An arginine beside a proline-glycine loop marks one end of the site on this target, a Uma2 family endonuclease from Actinomycetospora. The binder is a 73-residue minibinder. Every structure and binding outcome here is a computed prediction, and none is measured in an assay.

Target sequence: MTTAQPWPDHLLSLDEWEALDEELVKTAELVEGVLVVSPSPGPPHQNLMWRLCAALAPQVAPDHVLVPDIDVLIDAGPPPTVRKPDVAVVRAEAFRRGGRLVPVDLLAAVEILSPGSRRTDRVAKLAEYAEGGIPHYGIVDPDGPTLTEFVLVDGAYRVVTEHRGVAPLGFGATLDLAALR

Starting binder: MERRFTYNIGRFRIVATIELDPDADPDDDDAFDIELRARLKPGATRADLREFYRIVRRIMREARELAIALARQ

Folding the sequences together gives this model.
């Protein structure tokens, strides 16, 4: 027995997502056809994204580039999912190709915890990135500061370690977490 | 504490979720979180999609004002 739905839902297609206004898309993700809009991150969060990119970029060049706040088409659907990791380590050839990034274009994704947005959304993203096949994933807690490193094993992420201080990462870069304060 | 509000405007169904942290300073940025989940109704056109951002921006502003008011209760 189903409860009557008073208003039918329409899940967005990828074409409909691509037709949205650019300013809206900057603050939005698409989760299985549902548009999810959140407030823009504040300046400290934006600065940390930049500092992570600046610290990592020379260490993964020239084969990879660091791109903050970029759309990644996790699943074309239908229904589609588009996520926006805070920091992406992207294969240089995929970046030069242009177009929308997909998980195989990424070596790693990094999310930064935000004081005002601590949700179970992290669980969903972890599963989605693993299903997409992104080999490395990291969660930075700026309050530690810590970085929890995950590696993809058999379609799921395993925690490698929770780094403090100097963090040698599995994709060959080293991050000094204390310098991110 | 969670509060949900549903908006049916033209060809759009938008659910705003406000989550309040009762332990946070009501004037603090982390006193509340806001998320909008938006769906299009059947029959939405490309013109409706171009207007969608304006409606979402308005609702986000209204939800923020409501969240501030709720946090100060």
């Amino acid at each position: 027995m189903t409860t009557a739905q008073p208003w039918p839902d329409h899940l967005l297609s990828l074409d409909e997502w691509e037709a949205l206004d650019e300013e809206l898309v900057k603050t939005a993700e698409l989760v299985e056809g549902v548009l999810v809009v959140s407030p823009s991150p504040g300046p400290p969060h934006q600065n940390l994204m930049w500092r992570l990119c600046a610290a990592l970029a020379p260490q993964v060049a020239p084969d990879h580039v660091l791109v903050p706040d970029i759309d990644v088409l996790i699943d074309a659907g239908p229904p589609p999912t588009v996520r926006k990791p805070d920091v992406a380590v992207v294969r240089a050839e995929a970046f030069r190709r242009g177009g929308r990034l997909v998980p195989v274009d990424l070596l790693a994704a990094v999310e930064i915890l935000s004081p005002g947005s601590r949700r179970t959304d992290r669980v969903a993203k972890l599963a989605e990135y693993a299903e997409g096949g992104i080999p490395h994933y990291g969660i930075v807690d700026p309050d530690g500061p810590t970085l929890t490193e995950f590696v993809l094993v058999d379609g799921a992420y395993r925690v490698v370690t929770e780094h403090r201080g100097v963090a040698p990462l599995g994709f060959g870069a080293t991050l000094d977490l204390a310098a991110l304060r | 504490m969670e509060r949900r509000f549903t908006y049916n405007i033209g060809r759009f169904r938008i659910v705003a979720t406000i989550e309040l942290d009762p332990d946070a300073d009501p004037d603090d940025d982390d006193a509340f979180d806001i998320e909008l989940r938006a769906r299009l109704k059947p029959g939405a056109t490309r013109a409706d999609l171009r207007e969608f951002y304006r409606i979402v921006r308005r609702i986000m502003r209204e939800a923020r004002e409501l969240a501030i008011a709720l946090a100060r209760q």

Initially, the binder's third strand pairs with target Leu35 and Val37 through backbone hydrogen bonds, while its helix rests on target Leu20, Leu24 and Val37. Each design is compared with the incumbent, the best so far. Residues are the binder's unless labelled as the target's.

Q: Helix residue Leu49 grazes target Glu16, Ala19 and Leu20. Does Leu49 to Val make a worse binder than the incumbent?

A: Yes, it is predicted to bind worse. Val49 packs against target Leu20, but Phe52 loses that contact. Valine's β-branching may also suit the helix poorly.

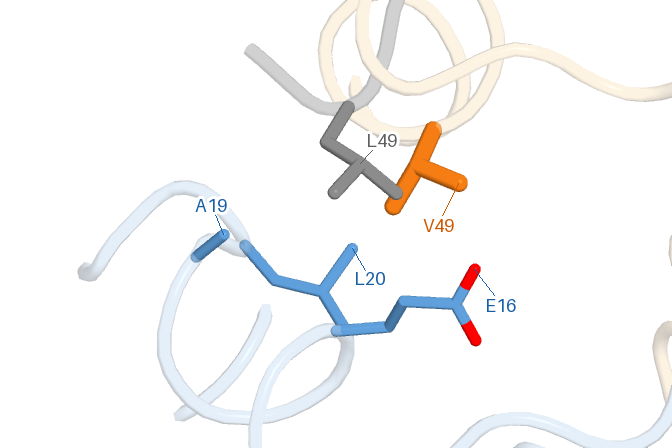
Leu49 to Val beside target Glu16, Ala19 and Leu20, with the old side chain gray, the new one orange and target residues blue. Only one of the repeated predictions is pictured each time, with dashes for its possible hydrogen bonds; some don't hold up in repeat predictions, and the text doesn't count them.

Q: Loop residue Asp21 has no steady target contact. Would I regret ordering Asp21 to Phe?

A: No, predicted binding improves, and this becomes the incumbent. Phe21 lies against target Pro115 and Gly116, which probably offer a better surface for a nonpolar group than for a carboxylate.

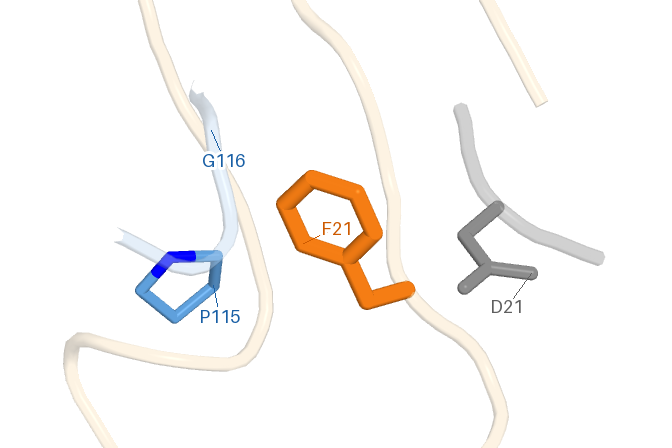
Asp21 to Phe beside target Pro115 and Gly116.

Q: Strand residue Glu35 packs on target Val36, near the like charge of target Asp121, and helix residue Phe52 touches target Leu35. Claim: Glu35 to Gln with Phe52 to Leu beats the incumbent. Agree?

A: Agree, the predicted gain is large, and both carry forward. Gln35 keeps its packing and hydrogen-bonds to target Asp121, plausibly replacing repulsion with attraction. Leu52 settles on target Leu24, and Asp33 gains a salt bridge to target Arg118. Neither substitution can be credited alone.

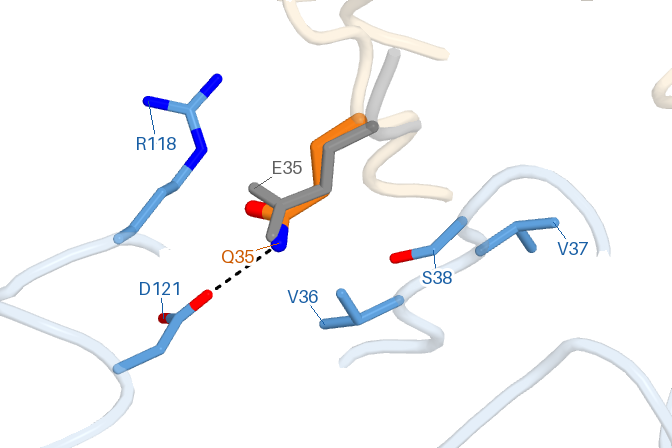
Glu35 to Gln among target Val36, Val37, Ser38, Arg118 and Asp121.

Q: In this incumbent, Phe21 only brushes target Pro115. Is the binder worse after Phe21 to Ile?

A: No, predicted binding is about the same, and Phe21 stays. Isoleucine lightly touches target Pro115 and Gly116, suggesting that a nonpolar group suffices without a ring.

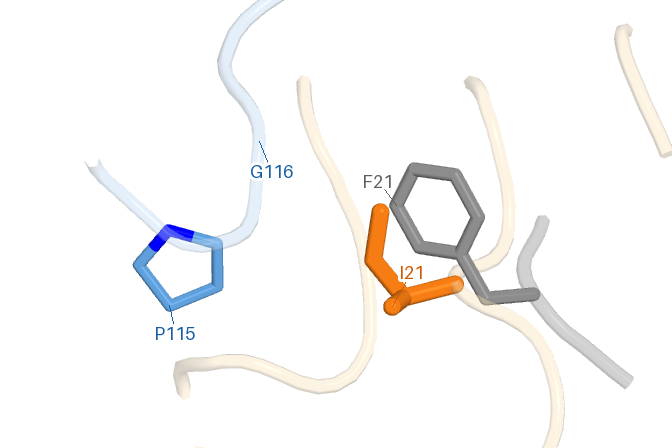
Phe21 to Ile beside target Pro115 and Gly116.

Q: Strand residue Leu36 makes a backbone hydrogen bond with target Val37. Is Leu36 to Phe an order I would regret?

A: Probably, as predicted binding gets far worse. The hydrogen bond survives, but Met60 loses its packing on target Val37. The ring may crowd the neighboring helix.

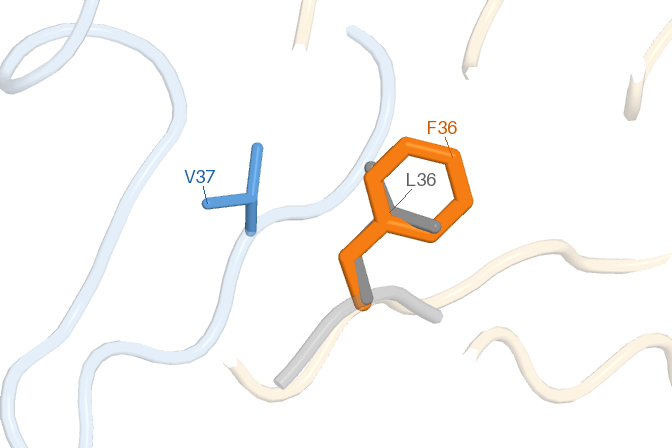
Leu36 to Phe beside target Val37.

Q: Claim: at the same backbone-paired position, Leu36 to Tyr gives a better binder. Agree or disagree?

A: Disagree, it is expected to bind worse. Tyr36 keeps the hydrogen bond and packs on target Val37 and Pro39, but Val56 and Met60 both lose target Val37, and Met60 loses target Ser38. The ring's contacts seem to come at the helix's expense.

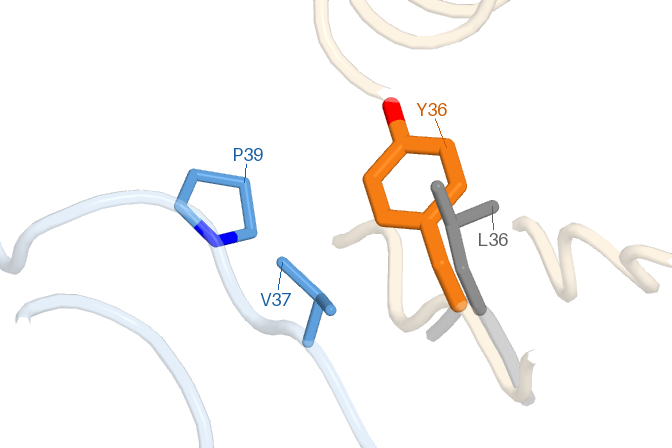
Leu36 to Tyr beside target Val37 and Pro39.

Q: Phe21 brushes target Pro115, and Leu52 packs on target Leu24. Is the binder worse after Phe21 to Asp with Leu52 to Phe?

A: Yes, far worse in the prediction. Asp21 has no steady contact, and Asp33 loses its salt bridge, although Phe52 reaches target Leu20, Leu24 and Leu35. Only Gln35 now differs from the start, so it apparently cannot sustain the gains alone.

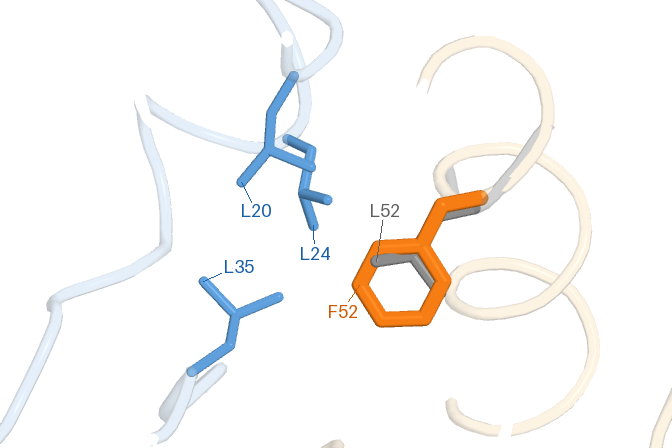
Leu52 to Phe among target Leu20, Leu24 and Leu35.

Q: Helix residue Val56 packs on target Leu24 and Val37. Would I regret Val56 to Met?

A: Probably, since computed binding gets worse. Methionine touches the same residues, so the contacts do not explain the loss. The space may favor a compact side chain.

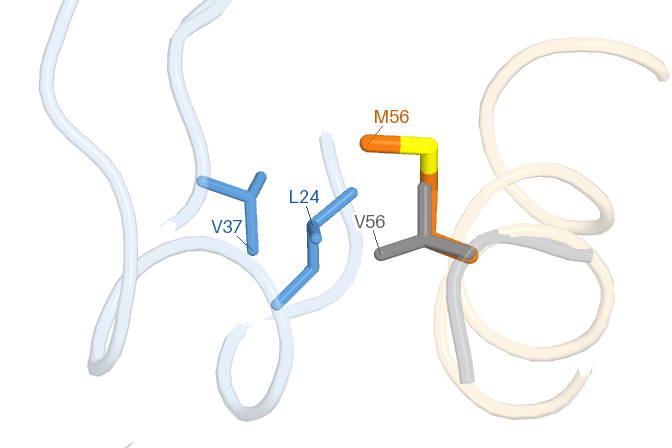
Val56 to Met beside target Leu24 and Val37.

Q: Loop residue Lys41 grazes target Trp7, and Leu52 rests on target Leu24. Claim: Lys41 to Trp with Leu52 to Met improves on the incumbent. Agree?

A: Disagree, the pair is predicted to bind worse. Trp41 packs on target Trp7 and Pro8, and Met52 adds target Leu35. However, Asp33 loses its salt bridge and Arg37 leaves target Val34. Either substitution could be responsible.

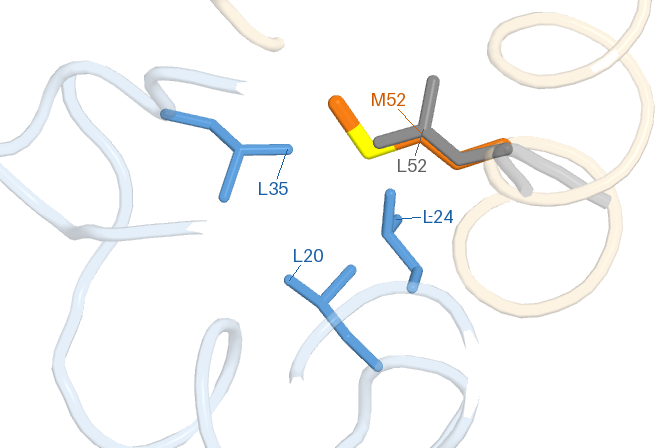
Leu52 to Met among target Leu20, Leu24 and Leu35.

Q: Strand residue Ile34 skims target Ser38 and Pro39, and loop residue Pro42 packs on target Pro8. Do Ile34 to Leu and Pro42 to Ala make a worse binder?

A: No, modelled binding is about equal, and the incumbent stays. Leu34 packs on target Pro39, while Ala42 only brushes target Pro8 and His10. These changes may offset each other, or neither may matter much.

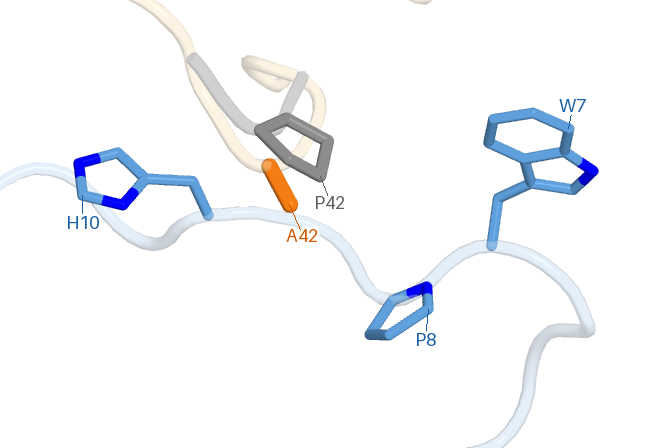
Pro42 to Ala near target Trp7, Pro8 and His10.

Q: On the helix, Leu49 now packs on target Glu16 and Leu20, and Tyr53 on target Asp21, Glu23 and Leu24. Would I regret Leu49 to Met with Tyr53 to Phe?

A: Probably, for predicted binding declines. Both positions keep their partners and Met49 adds target Leu12, but Asp33 loses its salt bridge. Methionine's flexibility or the missing hydroxyl could contribute, and this design cannot separate them.

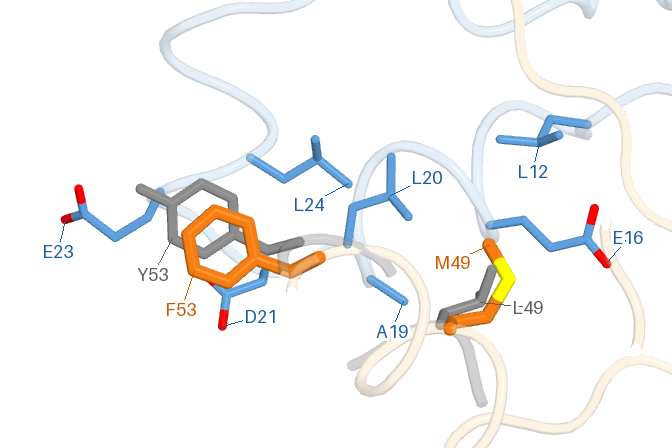
Leu49 to Met and Tyr53 to Phe near target Leu12, Glu16, Leu20, Asp21, Glu23 and Leu24.

Q: Leu40, ending the third strand, packs on target His10 and Leu12 and shares a backbone hydrogen bond with that histidine. Claim: Leu40 to Pro binds better. Agree or disagree?

A: Agree, it is predicted to bind better and becomes the incumbent. Proline has no amide hydrogen, and that bond disappears, but its ring packs on target His10, Leu11 and Leu12. Arg39 now hydrogen-bonds to the backbone of target His10. Proline may fix the strand's end in a shape that fits this loop.

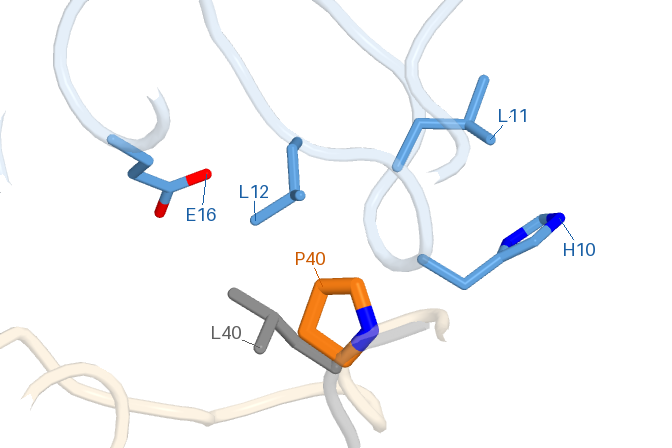
Leu40 to Pro near target His10, Leu11, Leu12 and Glu16.

Q: Strand residue Asp33 now packs on target Gly116, and Tyr53 on target Asp21, Glu23 and Leu24. Is the binder worse after Asp33 to Ser with Tyr53 to Ile?

A: No, predicted binding is about the same, and neither is kept. Ile53 retains tyrosine's partners, while Ser33 just grazes target Gly116. Target Arg118 gains a salt bridge from Glu2 but also the nearby like charge of Arg4, which may cancel.

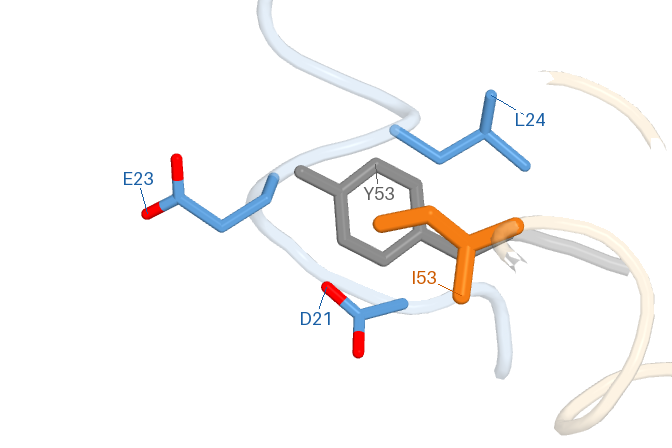
Tyr53 to Ile beside target Asp21, Glu23 and Leu24.

Q: Leu36 pairs with the backbone of target Val37, and its strand neighbor Arg37 packs on target Val34 and Val36. Would I regret Leu36 to Phe with Arg37 to Ala?

A: Probably, as the predicted loss is large. Ala37 only skims target Val34 and Leu35, and Val56 and Met60 come off target Val37. Phe36 alone did similar harm earlier, so alanine's share is unknown.

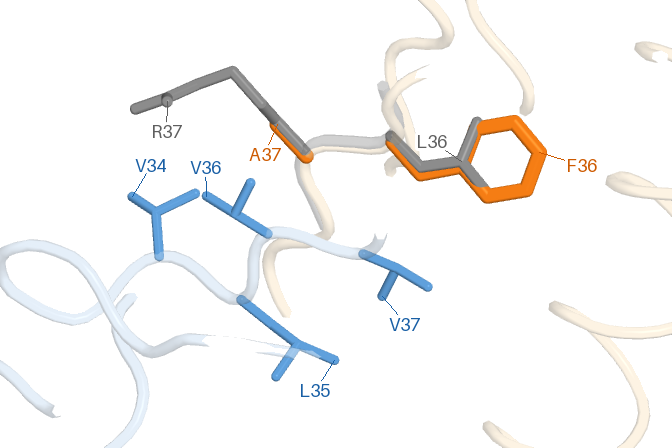
Leu36 to Phe and Arg37 to Ala along target Val34, Leu35, Val36 and Val37.

Q: Ile34 skims target Val37, Ser38 and Pro39, and Lys41 now has no steady contact. Claim: Ile34 to Val with Lys41 to Phe beats the incumbent. Agree?

A: Disagree, it is computed to be about equal and is not adopted. Val34 keeps the same light contacts, and Phe41 packs on target Trp7. Both positions appear peripheral.

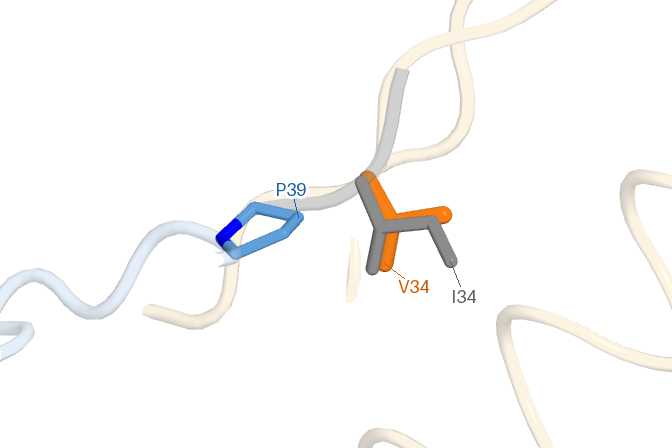
Ile34 to Val near target Pro39.

Q: Tyr53 lies against target Asp21, Glu23 and Leu24. Does Tyr53 to Ile alone make a worse binder?

A: No, predicted binding holds level, and Tyr53 stays. Isoleucine covers the same residues, so neither ring nor hydroxyl seems essential. Arg39 loses its hydrogen bond to target His10 without evident cost.

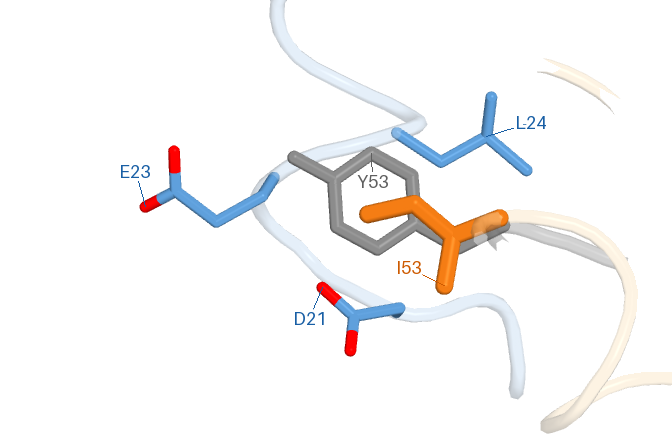
Tyr53 to Ile, as a single substitution, beside target Asp21, Glu23 and Leu24.

Q: Asp33 rests on target Gly116. Would I regret Asp33 to Ser by itself?

A: Not really, since predicted binding is essentially unchanged, and the incumbent stays. Serine also packs on target Gly116, and Glu2 and Arg4 again approach target Arg118. A charge at this position appears dispensable.

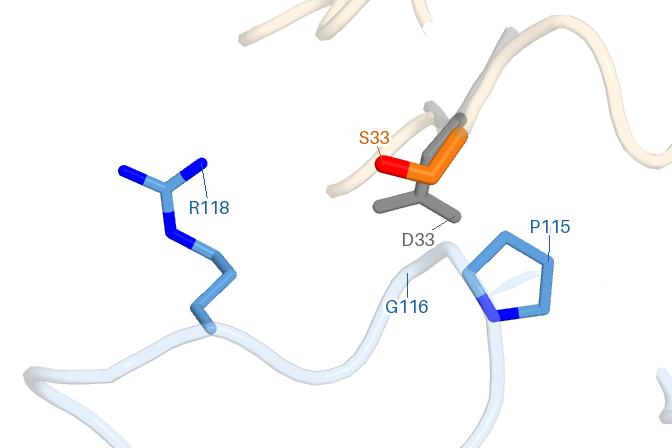
Asp33 to Ser near target Pro115, Gly116 and Arg118.

The best design overall carries Asp21 to Phe, Glu35 to Gln, Leu40 to Pro and Phe52 to Leu. It is predicted to bind far better than the start, with a confidently modelled interface.

Final binder: MERRFTYNIGRFRIVATIELFPDADPDDDDAFDIQLRARPKPGATRADLRELYRIVRRIMREARELAIALARQ

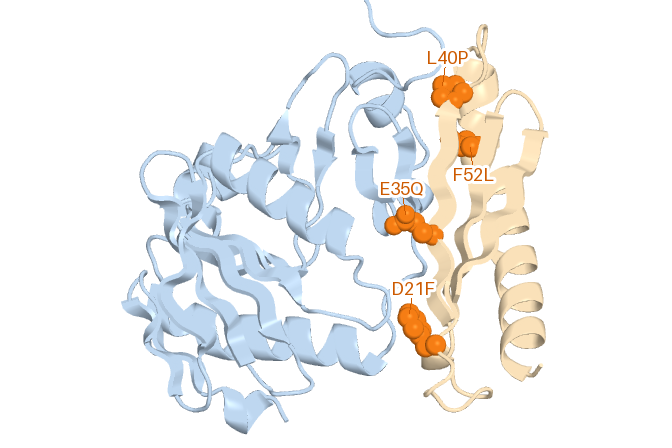
The final complex, with the target pale blue, the binder pale orange and side chains that differ from the start as orange spheres.

The predictions favor a binder that pairs Leu36 and Ala38 with the backbone of target Val37 and Leu35. Alongside, Leu49, Leu52, Val56 and Met60 cover the nonpolar surface around target Leu20, Leu24, Leu35 and Val37, with tyrosine or isoleucine at binder position 53. They favor proline at 40 against the target's His10 loop, a nonpolar residue at 21 facing target Pro115, and neutral Gln35 near target Asp121, though that gain came together with Leu52. Target Arg118 finds an acidic partner, Glu19 in the final model, but need not have Asp33.

The predictions argue against aromatic rings at binder position 36, valine at 49 and methionine at 56. Extra contacts alone bring no reliable predicted gain, especially when they cost the helix its hold on target Val37.